User: What is the target, and where does the binder sit on it?

Model: It is a CBS domain-containing protein from Neobacillus cucumis, possibly just one domain of it. The binder, a nanobody, sits on a patch of helices, strands and loops. All structures and outcomes here are computed, not measured.

User: Here are the sequences, each numbered sequentially, with no antibody numbering scheme.

Target: MTTVQDIMSKDVKVCTLHEPVTAAAKIMRDINCGSVPVCEDKKVVGMITDRDIVLNCVADEKNCSSIHCHEIMTSEVITCSPETDAHECARMMSENQIRRIPVVQNGELVGMCAIGDLATVDIHINEAGDALSHISQSLQ

Starting nanobody: QVQLVESGGGLVQAGGSLRLSCAASGFTFSISVMYWYRQAPGKEREWVAAIFVVIDKIEYADSVKGRFTISRDNAKNTVYLQMNSLKPEDTAVYYCYVKGRDKYWGQGTQVTVSA

Predicted complex (target, then binder):
Amino acid sequence: MTTVQDIMSKDVKVCTLHEPVTAAAKIMRDINCGSVPVCEDKKVVGMITDRDIVLNCVADEKNCSSIHCHEIMTSEVITCSPETDAHECARMMSENQIRRIPVVQNGELVGMCAIGDLATVDIHINEAGDALSHISQSLQ
Amino acid sequence: QVQLVESGGGLVQAGGSLRLSCAASGFTFSISVMYWYRQAPGKEREWVAAIFVVIDKIEYADSVKGRFTISRDNAKNTVYLQMNSLKPEDTAVYYCYVKGRDKYWGQGTQVTVSA
């Protein structure tokens, strides 16, 4: 049984509640991702996405260096634990149409599981294949 | 379906108190961030208070600090705004708000403070 702990990234780049939105955007550029956890005291409070930034800062013609991450983040965050089975994690990504899921242990952020981490497992696993298919279709 | 229903507004004399409620459903309340906003006639909607439920953190706008208190009842999925020492300047429609994937606003509740 492959668990999330076996495949997750442990060096998680995050932003804080009152950091500017541009800090999140720089992380997205630097690690080539579309979402960044928003944290306070090691706890995940939200996720800020590239969609959040486009729709709620850029489209509104706001100064993204003066808008704080908590103001535009998505608050209800889907998370998993290090002990979560890889099949279950793939199912959670598919059901919630997300590509990155924070890993939380004892209320604290300990890692990040991304769809690419699941793809390093045998592609014959149906749950992983379904998640990749749903995400790929929405991107096209 | 996310639903936010405010109640508790009304007419009150200056110096009085009101307690607003926002009943929430359709999302996981315990990990949410809930906001109160208000909009006075002819003005832009302005932030009043926030509660970051998962970390138990509360923030207020300067104009209401010391007079307003935000709180919650997790069992009822409800956020409250206790408004004391009300001023005519507090007259507005009060909205609760949550941002999940999309923005969700309640219908608003009118608060009118007479001199």

The first round mutates isoleucine 31 to tryptophan in CDR1, where it rests against the target's Glu76. Should this bind worse than the parent sequence, the best design so far?

Model: No, it is predicted to bind about the same, so the parent stays. Trp31 only skims the target around Val44 and Ser75 to Val77, suggesting that the larger ring finds no pocket to fill.

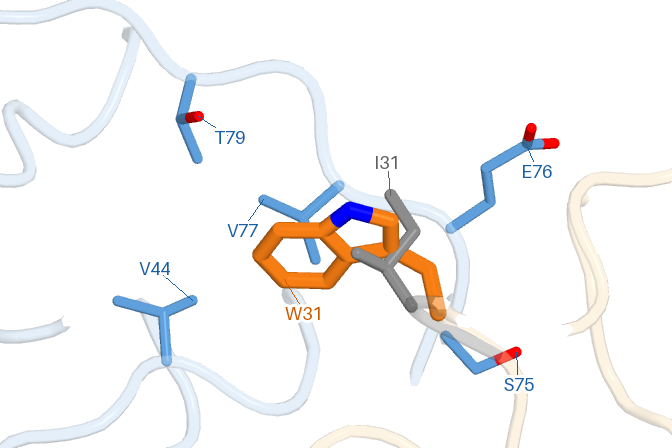
Isoleucine 31 to tryptophan near the target's Val44, Ser75, Glu76 and Val77, with the old side chain gray, the new one orange and target residues blue. These views use one predicted model apiece and draw its polar contacts as dashes; the discussion ignores those that don't recur across predictions.

User: Assume we mutate phenylalanine 27 to tyrosine in CDR1, where it grazes the target's Glu76. Is binding predicted to drop?

Model: No, it is predicted to rise, and Tyr27 is carried forward. It makes no lasting target contact, but its loop rearranges. The binder's Phe29 replaces Thr28 and Ile31 against the target's Glu76, and the binder's Ser32 hydrogen-bonds to the backbone of the target's Val45. Any benefit is probably indirect.

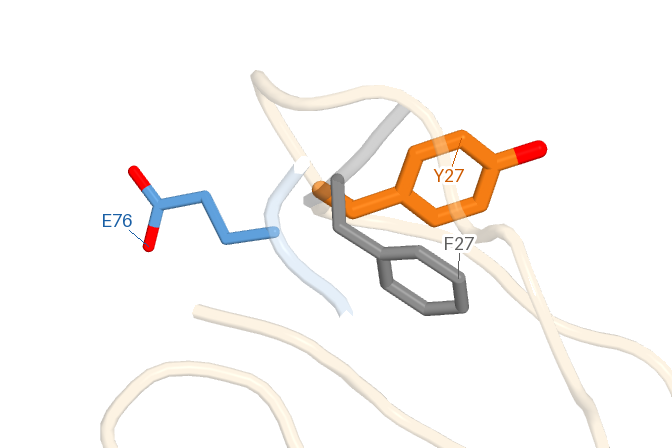
Phenylalanine 27 to tyrosine, with the target's Glu76.

User: In CDR3, Lys103 hydrogen-bonds to the target's Asn56 and forms a salt bridge with its Asp60. Would lysine 103 to arginine loosen the hold?

Model: No, the predicted hold tightens, and Arg103 joins the parent sequence. It keeps both interactions and also lies against Asn56. Its broad, flat guanidinium group probably serves the two neighbors better than lysine's small charged tip.

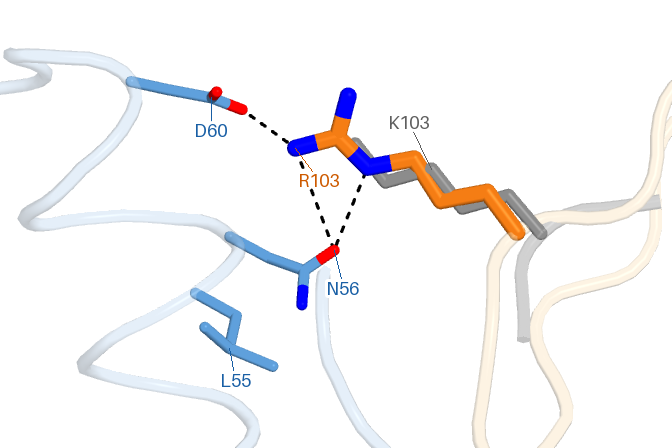
Lysine 103 to arginine, with the target's Leu55, Asn56 and Asp60.

User: Ser30 in CDR1 brushes the target's Ser75 and Glu76. Would serine 30 to aspartate improve the design?

Model: No, it is a predicted setback and is dropped. Asp30 only brushes Ser75. A negative charge near Glu76 may be unwelcome, though the contacts show no clear cause.

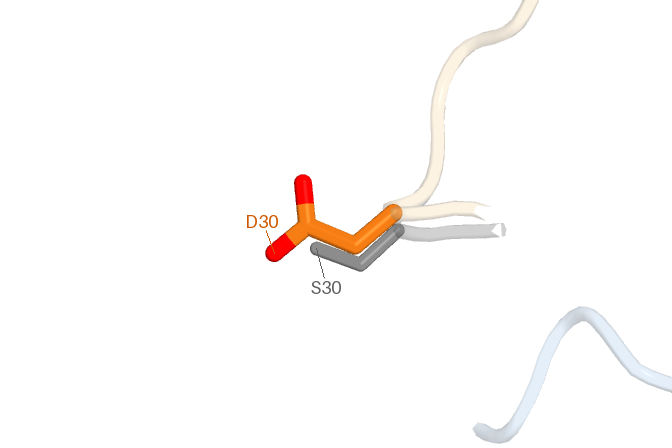
Serine 30 to aspartate, with no target residue close enough to be drawn.

User: The binder's Tyr35 hydrogen-bonds to both the backbone and side chain of the target's His70. Does tyrosine 35 to histidine make a stronger or weaker binder?

Model: A much weaker one in the prediction, so Tyr35 stays. His35 hardly reaches His70, and both bonds disappear. The shorter ring probably cannot place a polar group where tyrosine holds its hydroxyl.

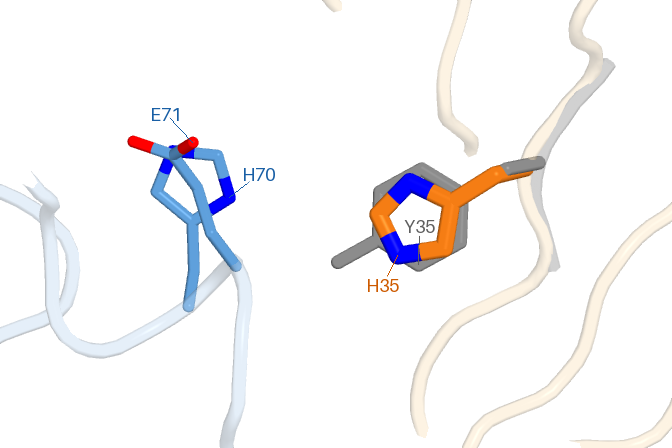
Tyrosine 35 to histidine, with the target's His70 and Glu71.

User: Lys99 in CDR3 forms a salt bridge with the target's Asp52, lies against its Ile72, and hydrogen-bonds to Ile72 and Ser75. Should lysine 99 to asparagine bind worse than the parent?

Model: Yes, it is predicted to bind worse, and is set aside. Asn99 hydrogen-bonds to the target's Met73 and Ser75, but the salt bridge is gone, as is the one between the binder's Arg103 and the target's Asp60. A short, neutral amide seems a poor substitute for lysine's reach and charge.

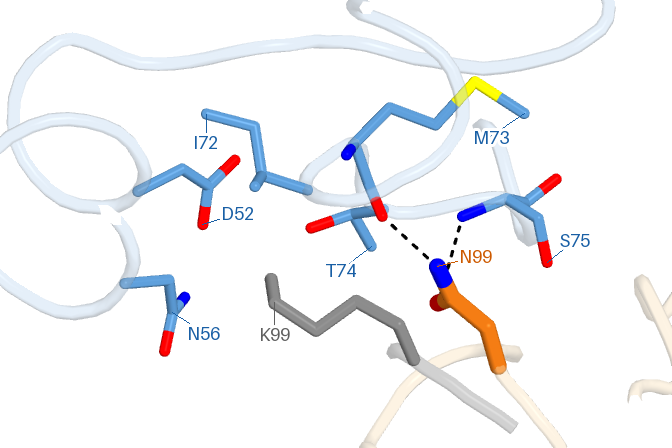
Lysine 99 to asparagine, with the target's Asp52, Asn56 and Ile72 to Ser75.

User: Suppose we mutate glycine 100 to leucine in CDR3, where it makes glancing contact with the target's Met73 to Glu76. Does predicted binding fall?

Model: No, it rises, and Leu100 enters the parent sequence. Its backbone hydrogen-bonds to the target's Thr74. CDR1 also shifts, with Thr28 returning to the target's Glu76 while Phe29 and Ser32 let go. The leucine side chain has no steady target contact, so it may help by restricting a flexible loop.

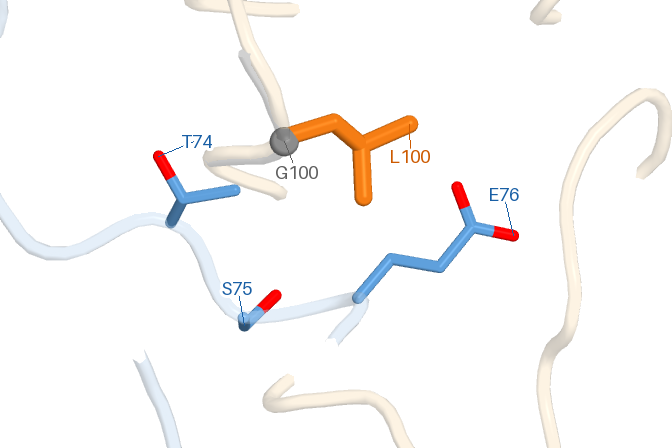
Glycine 100 to leucine, with the target's Thr74, Ser75 and Glu76.

User: In this parent, the binder's Lys99 keeps its contacts and also hydrogen-bonds to the target's Thr74. Would lysine 99 to asparagine loosen the hold here?

Model: Yes, the modelled hold loosens greatly, so Lys99 remains. Asn99 hydrogen-bonds to the target's Asp52 and the backbone of Ile72, Met73 and Ser75, while the binder's Thr28 loses the target's Glu76. In both backgrounds, neutral hydrogen bonds apparently cannot replace the charge pair with Asp52.

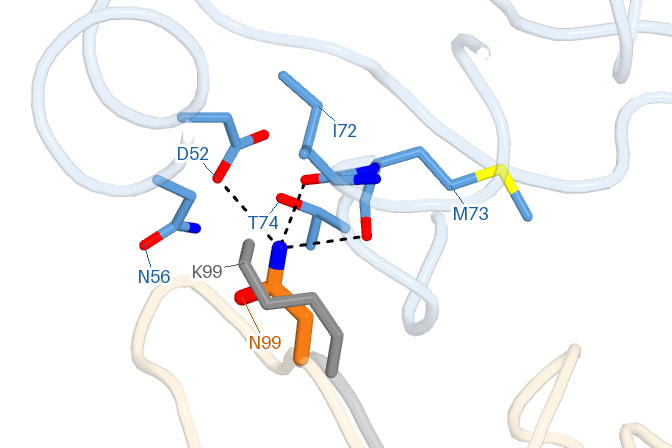
Lysine 99 to asparagine, with the target's Asp52, Asn56, Ile72, Met73 and Thr74.

User: The binder's Leu100 holds the target's Thr74 through its backbone. Would leucine 100 to lysine be an improvement?

Model: No, it is a large predicted setback, and Leu100 stays. Lys100 keeps the backbone bond and adds a salt bridge with the target's Glu76, but the binder's Thr28 loses its hold on that glutamate. Lysine may be competing for the same partner, and an exposed salt bridge often repays little.

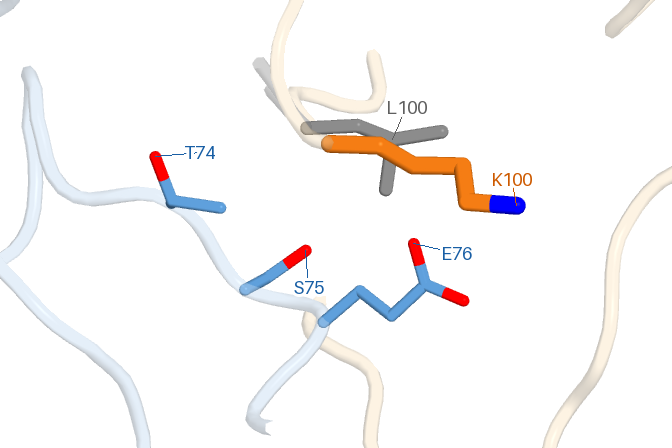
Leucine 100 to lysine, with the target's Thr74, Ser75 and Glu76.

User: Tyr97 in CDR3 just grazes the target's Glu71. Is the binder stronger or weaker with tyrosine 97 to phenylalanine?

Model: Weaker, by prediction, so the mutation is dropped. Phe97 has no stable contact with the target. The hydroxyl may suit the polar surroundings of Glu71, but so faint a contact explains little.

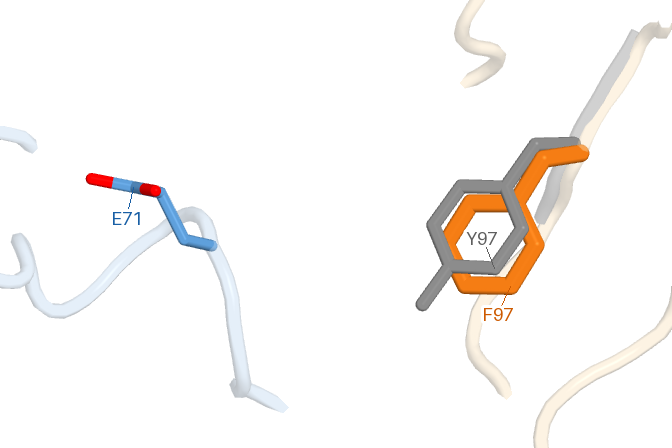
Tyrosine 97 to phenylalanine, with the target's Glu71.

User: Phe52 in CDR2 sits against the target's Leu17, Val45 and His70. Should phenylalanine 52 to leucine bind worse than the parent?

Model: Yes, far worse in the prediction, and Phe52 stays. The variant has no reliable modelled placement, so its contacts cannot be read. Leucine plausibly lacks the broad, flat face that fits this largely nonpolar patch.

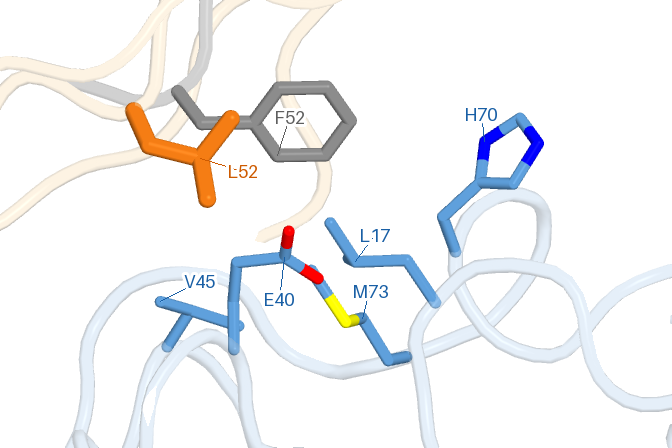
Phenylalanine 52 to leucine, with the target's Leu17, Glu40, Val45, His70 and Met73.

User: The binder's Arg103 engages the target's Asn56 and Asp60. With arginine 103 to serine, is binding predicted to drop?

Model: Yes, it drops, so Arg103 is kept. Ser103 barely reaches Asn56 and has no salt bridge with Asp60. Taken with the lysine result, this suggests that the position needs both length and positive charge.

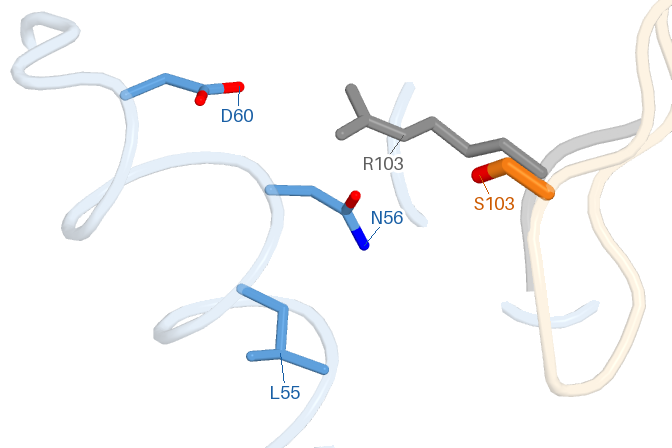
Arginine 103 to serine, with the target's Leu55, Asn56 and Asp60.

User: Val33 in CDR1 leans on the target's Ser75. Would valine 33 to threonine loosen the hold?

Model: Yes, it is expected to loosen, and Val33 stays. Thr33 trades that packing for a hydrogen bond from its backbone to Ser75. The binder's Ile31, Val54 and Arg101 also lose packing contacts. Replacing a methyl with a hydroxyl may unsettle a snug fit.

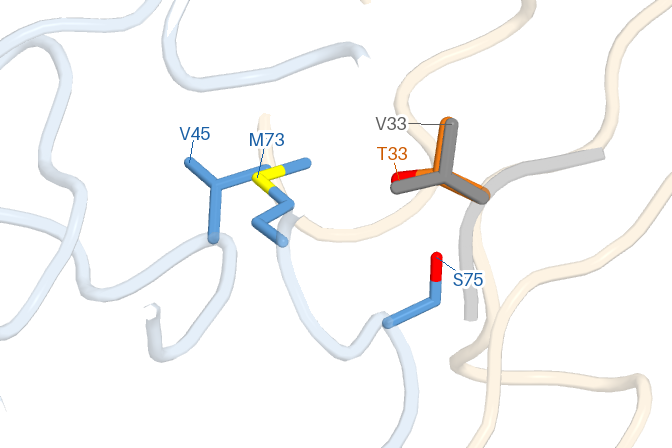
Valine 33 to threonine, with the target's Val45, Met73 and Ser75.

User: Back at the binder's Phe52, which covers the target's Leu17, Val45 and His70, would phenylalanine 52 to tryptophan improve things?

Model: No, the prediction is a major setback, and the parent stands. Trp52 still meets Leu17 and His70 but loses Val45. Since leucine also fares badly, the patch seems to select for phenylalanine's particular size and shape.

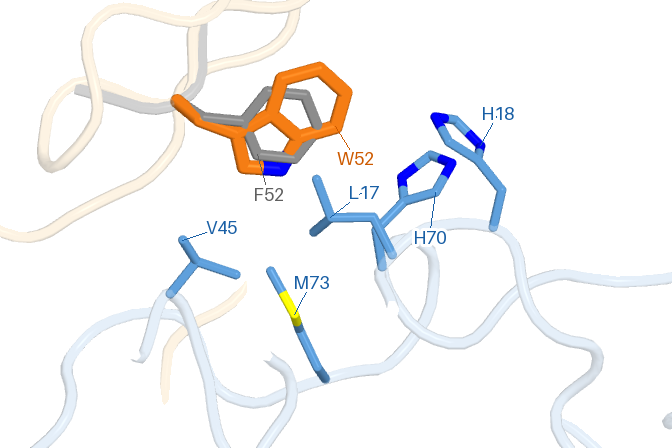
Phenylalanine 52 to tryptophan, with the target's Leu17, His18, Val45, His70 and Met73.

User: Ile55 in CDR2 nestles against the target's Glu40, Lys43 and Val45. Does isoleucine 55 to glutamine give a stronger or weaker binder?

Model: A far weaker one, as computed, so Ile55 stays. The variant does not settle into a trustworthy pose. Isoleucine probably covers Val45 and the carbon stems of the two charged residues, which a flexible, polar glutamine would do poorly.

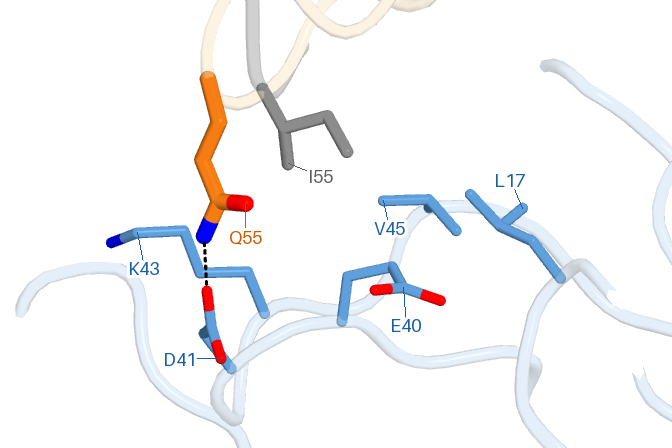
Isoleucine 55 to glutamine, with the target's Leu17, Glu40, Asp41, Lys43 and Val45.

User: The binder's Tyr35 still hydrogen-bonds to the target's His70. Should tyrosine 35 to phenylalanine bind worse than the parent?

Model: Yes, it is predicted to be far worse, and is not kept. Its position on the target is too uncertain to describe. Only the hydroxyl is removed, so this and the histidine result both point to that group's bonds with His70 as an anchor.

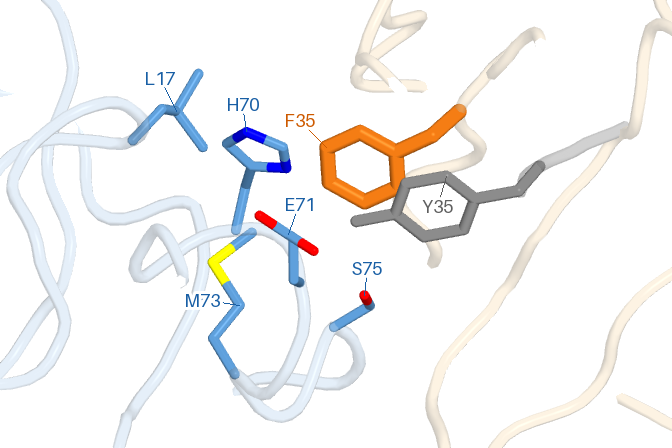
Tyrosine 35 to phenylalanine, with the target's Leu17, His70, Glu71, Met73 and Ser75.

User: Which design is best overall?

Model: The one combining phenylalanine 27 to tyrosine, lysine 103 to arginine and glycine 100 to leucine. It is predicted to bind far better than the start, with moderate confidence in the modelled interface.

Final nanobody: QVQLVESGGGLVQAGGSLRLSCAASGYTFSISVMYWYRQAPGKEREWVAAIFVVIDKIEYADSVKGRFTISRDNAKNTVYLQMNSLKPEDTAVYYCYVKLRDRYWGQGTQVTVSA

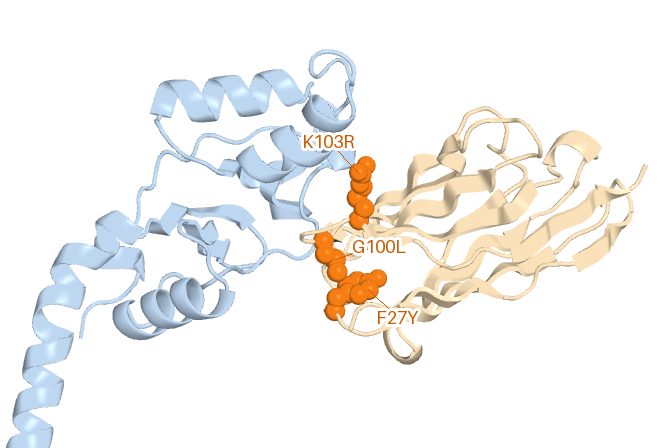
The whole final complex, with the target pale blue, the binder pale orange and the side chains that differ from the start as orange spheres.

User: What does this target want from a binder?

Model: The predictions favor a closely fitted nonpolar contact in CDR2, with Phe52 on the target's Leu17, Val45 and His70, and Ile55 against its Val45, Glu40 and Lys43. Alongside, the binder's Tyr35 offers a hydroxyl to the target's His70, and the binder's Val33 rests on the target's Ser75.

In CDR3 they favor long, positive side chains facing the target's acids: Lys99 for Asp52, and Arg103 for Asp60 and nearby Asn56. The binder's Leu100, Tyr27 and Tyr97 are also preferred, perhaps for indirect reasons.

On the binder, they argue against resizing Phe52, making Val33 or Ile55 polar, removing either tyrosine hydroxyl at 35 or 97, and putting short, neutral residues at 99 or 103. Aspartate at 30 and lysine at 100 are also disfavored, the latter despite its new salt bridge, and extra bulk at 31 brings no predicted gain.